Engineer: Which surface of the target does the binder cover?

Analyst: A patch of aromatic and aliphatic side chains on helices and loops, with charged residues around it. The target is an IrrE N-terminal-like domain-containing protein from Arsenophonus, possibly a single domain of it.

Engineer: The target sequence is: MSKLLPSCQKLIENIVEPKIEHNNNQFSDLLNMAPMSTYFLDEKIKYIPGKKIRFSEKTQMLISGSTTLSRALKTMEVDGWKLVVAQRGQGTATDLRRKTVFISSRVLNHPNLTIQALSHEIGHIFYTEKPNIKSKSNFISYFLASEGAATIKNIEIQREIINHMAVDIGIMANPRNIKCYNEVYDNYLIDNKFDEATKYIGEIYRYNEITSNNLKPYGQYYNEVYNDL

The starting design, an 83-residue minibinder, is: KILKIIIYLLRNGVFKPKYGGDELDDLIDILYEILKEDPNFKISKEDFKKILKEEYKKNKGKDVKDVLIDFFESKQDDDFFKN

Predicted complex (target, then binder):
Amino acid sequence: MSKLLPSCQKLIENIVEPKIEHNNNQFSDLLNMAPMSTYFLDEKIKYIPGKKIRFSEKTQMLISGSTTLSRALKTMEVDGWKLVVAQRGQGTATDLRRKTVFISSRVLNHPNLTIQALSHEIGHIFYTEKPNIKSKSNFISYFLASEGAATIKNIEIQREIINHMAVDIGIMANPRNIKCYNEVYDNYLIDNKFDEATKYIGEIYRYNEITSNNLKPYGQYYNEVYNDL
Amino acid sequence: KILKIIIYLLRNGVFKPKYGGDELDDLIDILYEILKEDPNFKISKEDFKKILKEEYKKNKGKDVKDVLIDFFESKQDDDFFKN
């Protein structure tokens, strides 16, 4: 017997373009949605810290609506993490090495999108699975699973805020994939198999989510990263 | 190839030491578990730990990850895994 996730199966069976298209229409879509971030920063690019983020009053209220988010932010503060405004032209990103989260100024103007993006990045930050580098396939799957962990954390916080405040911060993802992610999350609540859920969502990311910095499907991006090492 | 991958993972902060633990000790453990799977890596855990701790002592005041990155970069031209 196999678990049937109908919205996810449609995505797996269909490869969705536009993985090779780099046009202004996709940039416009990113402005209307939370940016799809990567947590990689090229070490050759000089790191320039932006201003520390001061959350609006509405954003602070959203944070209080999620015990998961509030506790994560407290832990990050104790651990020396910084939350800063991204440089102009930069998207939202996480520098794990320097313990810094950059949030786009455009995202910061929208409390729901701010919390959506932050929840996603927190999922990367608290993802503790060890990398498996025995093969290119394992390397790529690890980074895809990290995106799955980020998506799961986003949904966890999203649902807490809905329950406490009747506000939907949304999911930082391509809208056509959201039903699938909710199916995976609902199944995860039943079977409690975190690793399977992160890997499942990661496989959707492989062909069906596009990196914000390179405008490539996530699978193609990490394949190129591996090949260039 | 494995050293280049390790350097990439270190540069991107992928390895996460245990909260409240010793960062160097935790990273040594993680890196040993990865490297021991390579048949050309023949250094014992005790020797590996000793080597890295001596390298960190030589570079007191530098960030642990930077010390490790510099160390592994220096070993790419030496066949570290054949010795």

Analyst: Nothing here has been made or tested, so every structure and outcome is a prediction. Each variant is compared with the parent, the best design so far, and its substitutions carry forward only if it does better.

Engineer: Take tyrosine 8 to aspartate with leucine 9 to valine, in the binder's first helix. Tyr8 rests on the target's Phe139, Phe143, Val225 and Leu229, and Leu9 on Pro131 and Phe143. Would binding be weaker or stronger?

Analyst: Much weaker, by prediction, with no reliable placement on the target. Putting a charge against a hydrophobic patch is probably costly, though shortening Leu9 may contribute.

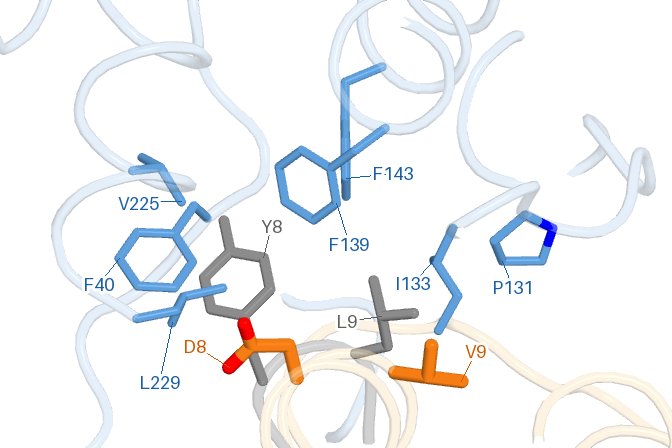
Tyrosine 8 to aspartate and leucine 9 to valine, laid onto the parent's pose near Phe139 and Phe143, with old side chains gray, new ones orange and target residues blue. These views use one predicted model apiece and draw its polar contacts as dashes; the discussion ignores those that don't recur across predictions.

Engineer: Next is asparagine 12 to tyrosine with isoleucine 69 to tryptophan. Asn12, in the first helix, grazes the target's Phe40, Leu41, Leu96 and Arg97; Ile69, in the fourth, grazes Arg97. Does this make a weaker binder?

Analyst: Yes, a far weaker one is predicted, and its position is uncertain. Either large ring might crowd the interface or disturb the binder's fold.

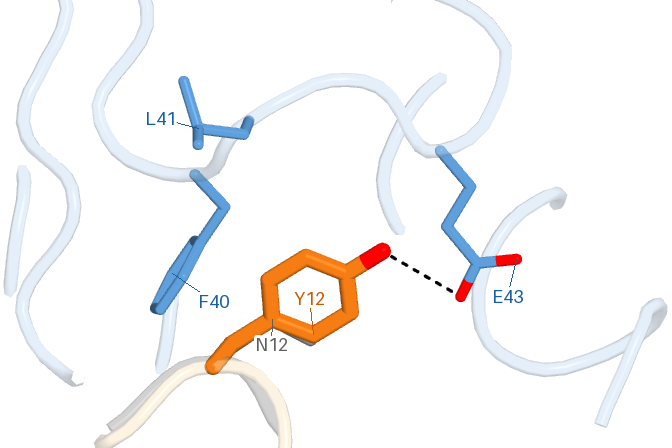
Asparagine 12 to tyrosine, with the target's Phe40, Leu41 and Glu43.

Engineer: Does lysine 1 to tyrosine with leucine 9 to phenylalanine help or harm? Leu9 lies on the target's Pro131 and Phe143, while the terminal Lys1 touches Tyr226 and hydrogen-bonds to the backbone of Tyr226 and Leu229.

Analyst: It harms predicted binding greatly. Phe9 adds the target's Ile133 and Phe139 to its neighbors, but Tyr1 holds no lasting contact. Lost hydrogen bonds or an oversized ring could be responsible.

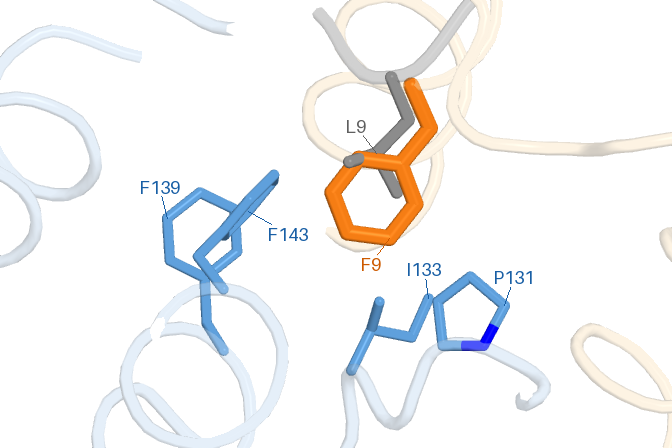
Leucine 9 to phenylalanine, with the target's Pro131, Ile133, Phe139 and Phe143.

Engineer: At those same positions, would lysine 1 to leucine with leucine 9 to alanine weaken or strengthen binding?

Analyst: Most likely weaken it greatly; no dependable pose emerges. Alanine presumably leaves a gap, and leucine lacks lysine's hydrogen-bonding amine. Their effects cannot be separated.

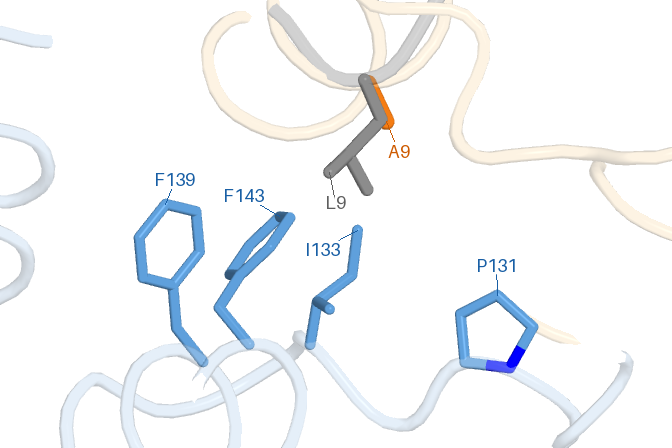
Leucine 9 to alanine, with the target's Pro131, Ile133, Phe139 and Phe143.

Engineer: Glu33, in the binder's second helix, has no regular target partner. Does glutamate 33 to aspartate make a weaker binder?

Analyst: Not weaker, just equivalent in the prediction. Asp33 only brushes the target's Lys130, probably too lightly to matter.

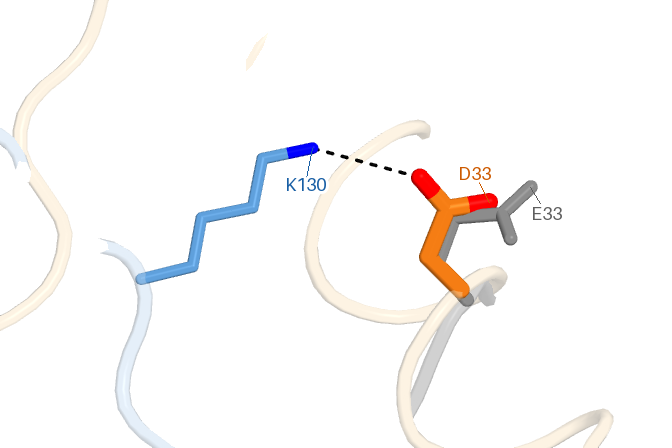
Glutamate 33 to aspartate, with the target's Lys130.

Engineer: Consider lysine 4 to phenylalanine with asparagine 12 to histidine, both in the first helix. Lys4 leans on the target's Leu229, and Asn12 has only glancing contacts. Help or harm?

Analyst: Harm, as modelled. His12 sits against the target's Phe40, Leu41 and Glu43, hydrogen-bonding to Glu43 and the Phe40 backbone, while Phe4 loses Leu229. That loss may outweigh the gains, or histidine may fit poorly despite its contacts.

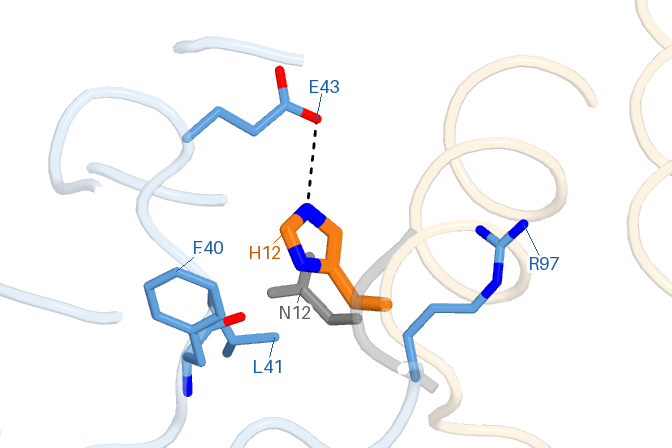
Asparagine 12 to histidine, with the target's Phe40, Leu41, Glu43 and Arg97.

Engineer: The binder's Lys16, in a loop, lies against the target's Leu96 and hydrogen-bonds to the backbone of His124, Ile125 and Tyr127. Is lysine 16 to phenylalanine weaker or stronger?

Analyst: Weaker, the prediction says. Phe16 loses those bonds and hardly reaches Leu96. The site seems to need an amine that can donate to backbone carbonyls, which a phenyl ring cannot do.

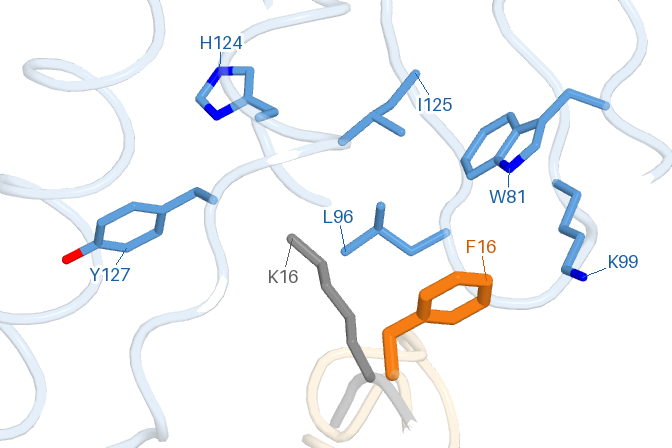
Lysine 16 to phenylalanine, with the target's Leu96, His124, Ile125 and Tyr127.

Engineer: Now arginine 11 to aspartate with isoleucine 30 to leucine. Arg11, in the first helix, forms a salt bridge with the target's Glu43; Ile30, in the second, has no consistent contact. Is this a weaker binder?

Analyst: Yes, it is expected to be. Asp11 pairs with the target's Arg97 but sits near the like charge of Glu43. Leu30 meets the target's Lys130, and the binder's Val14 meets Phe40. Repulsion from Glu43 plausibly outweighs these additions.

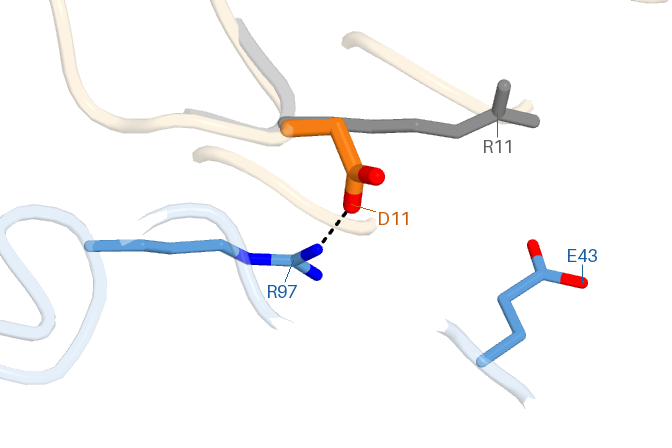
Arginine 11 to aspartate, with the target's Glu43 and Arg97.

Engineer: Does isoleucine 5 to aspartate with tyrosine 19 to phenylalanine help or harm? Ile5, in the first helix, nestles against the target's Ile133, Phe139 and Tyr226. Tyr19, in a loop, touches Asp79.

Analyst: It does severe harm in the prediction, leaving no trustworthy pose. Burying a carboxylate among hydrophobic residues is a likelier cause than removing a hydroxyl, though neither is isolated.

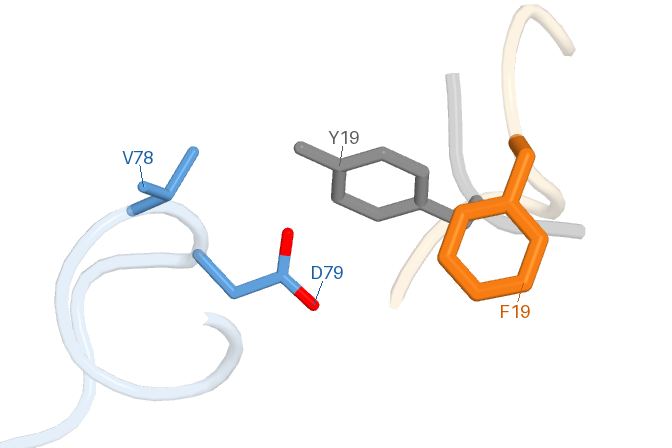
Tyrosine 19 to phenylalanine, laid onto the parent's pose beside the target's Val78 and Asp79.

Engineer: What about arginine 11 to asparagine with valine 14 to tyrosine? Arg11 pairs with the target's Glu43, and the loop residue Val14 touches Pro131, Tyr142 and Phe143. Weaker or stronger?

Analyst: Probably neither; they are predicted to be roughly equal. Asn11 hydrogen-bonds to the target's Arg97, and Tyr14 contacts Tyr39, Leu96 and Phe143. The binder's Asp63 and Lys65 also engage Arg97, while its Tyr8 loses Phe139 and its Tyr19 loses Asp79. Gains and losses appear to cancel.

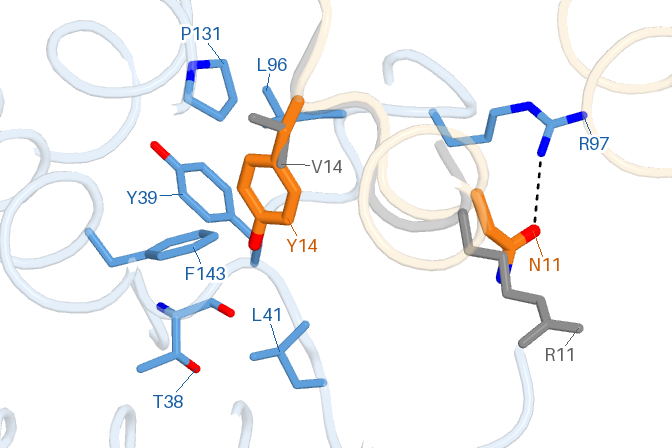
Valine 14 to tyrosine and arginine 11 to asparagine, with the target's Tyr39, Leu96, Arg97 and Phe143.

Engineer: Glu37, in the binder's second helix, rests against the target's Lys134. Does glutamate 37 to aspartate weaken binding?

Analyst: No, predicted binding is about the same. Asp37 keeps the contact and forms a salt bridge with Lys134, but an exposed ion pair may add little.

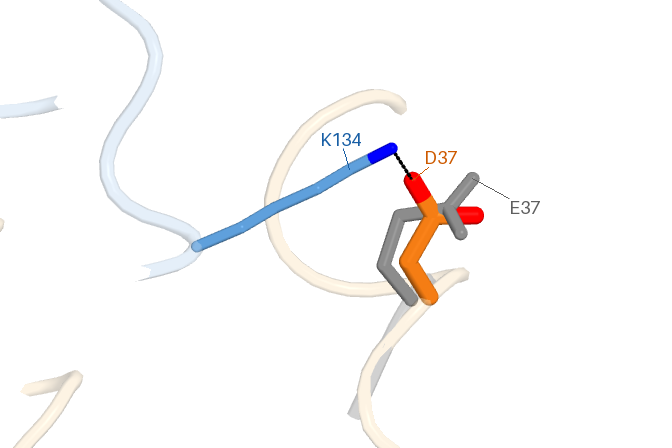
Glutamate 37 to aspartate, with the target's Lys134.

Engineer: Does tyrosine 19 to glutamate, replacing the ring against the target's Asp79, help or harm?

Analyst: Neither, really, as computed, and the parent stays. Glu19 makes no persistent contact, which suggests the tyrosine contributes little and the acid can stay clear of Asp79.

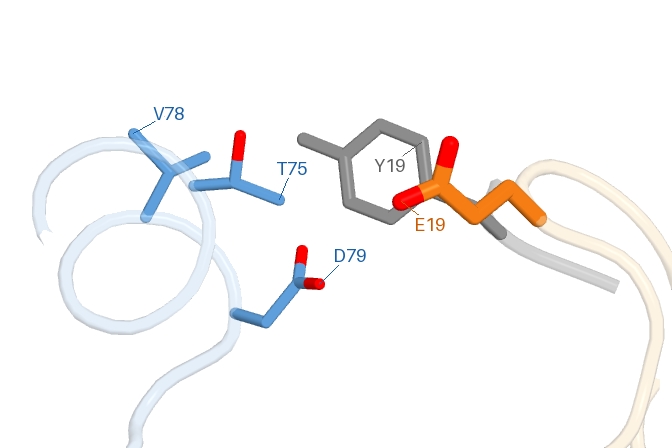
Tyrosine 19 to glutamate, with the target's Thr75, Val78 and Asp79.

Engineer: Take tyrosine 8 to phenylalanine with lysine 65 to tyrosine. Tyr8 lies on the target's hydrophobic patch, and Lys65, in the fourth helix, skims Arg97. Weaker or stronger?

Analyst: Stronger, by prediction, so this becomes the parent. Phe8 keeps the target's Val225 and Leu229, though not Phe139 or Phe143. Tyr65 settles against Arg97, which also gains a salt bridge from the binder's Asp63. Shedding a hydroxyl may suit the patch, and a ring may suit arginine better than another positive charge does. Either substitution could account for the gain.

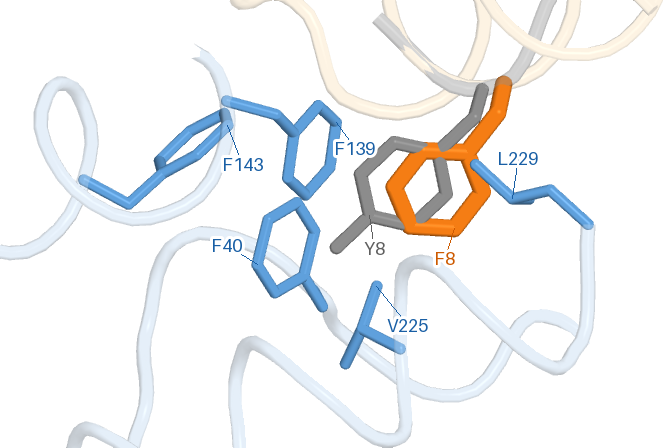
Tyrosine 8 to phenylalanine, with the target's Phe40, Phe139, Phe143, Val225 and Leu229.

Engineer: In this parent, Lys1 touches the target's Tyr226 and Leu229, bonding to the latter's backbone, and Phe8 touches Val225 and Leu229. Does lysine 1 to isoleucine with phenylalanine 8 to leucine make a weaker binder?

Analyst: Yes, weaker as modelled. Ile1 loses its hold on the target. Leu8 contacts Phe40, Phe139 and Leu229, and the binder's Lys4 picks up Leu229. As with the earlier replacements of Lys1, lost hydrogen bonding is a plausible cause, but the missing ring may also matter.

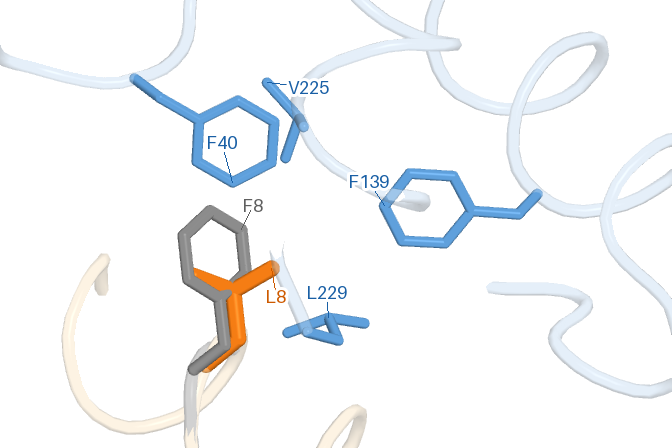
Phenylalanine 8 to leucine, with the target's Phe40, Phe139, Val225 and Leu229.

Engineer: The current parent's Glu37 already forms a salt bridge with the target's Lys134. Does glutamate 37 to aspartate help or harm here?

Analyst: Neither, in the prediction, so glutamate stays. Asp37 preserves both the contact and the bridge; apparently either acid serves.

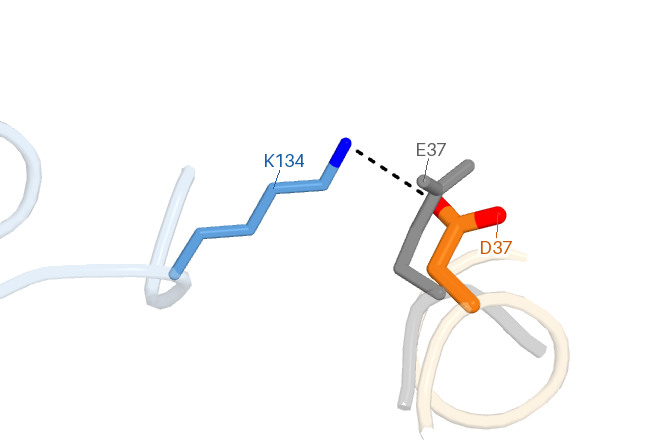
Glutamate 37 to aspartate, with the target's Lys134.

Engineer: The parent's Tyr19 lies against the target's Val78 and Asp79. Would tyrosine 19 to arginine bind more weakly or more strongly?

Analyst: More strongly, the prediction says, and the substitution is kept. Arg19 rests on the target's Thr75 and Asp79 and forms a salt bridge with Asp79. Since glutamate here makes no difference, the gain probably comes from the complementary charge.

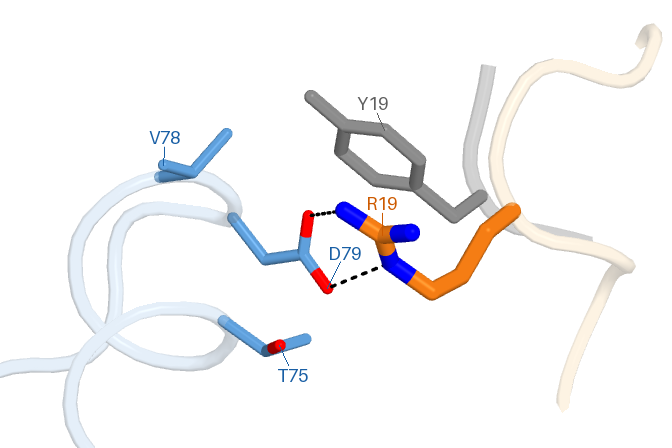
Tyrosine 19 to arginine, with the target's Thr75, Val78 and Asp79.

Engineer: Which design is best overall?

Analyst: That one, carrying Phe8, Arg19 and Tyr65. It is predicted to bind better than the start, with a confidently modelled interface.

Its sequence is: KILKIIIFLLRNGVFKPKRGGDELDDLIDILYEILKEDPNFKISKEDFKKILKEEYKKNKGKDVYDVLIDFFESKQDDDFFKN

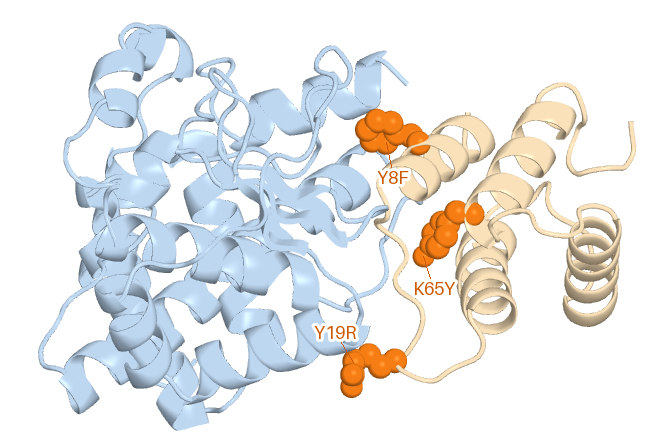
The final complex, with the target pale blue, the binder pale orange and side chains that differ from the start as orange spheres.

Engineer: So what does this target want from a binder?

Analyst: The predictions favor a hydrophobic first helix, with Ile5, Phe8 and Leu9 covering the target's Pro131, Ile133, Phe139, Phe143, Val225, Tyr226 and Leu229. They favor lysines at binder positions 1 and 16 for hydrogen bonds to the target's backbone, and arginine at 19 opposite Asp79. The binder's Tyr65, Asp63 and Asp66 surround the target's Arg97, and either acid at 37 suits Lys134.

They disfavor a phenyl ring at 16. From paired substitutions, and so less certainly, they also argue against acids at 5, 8 or 11, rings at 12, resizing Leu9 and replacing Lys1 with a hydrophobic side chain.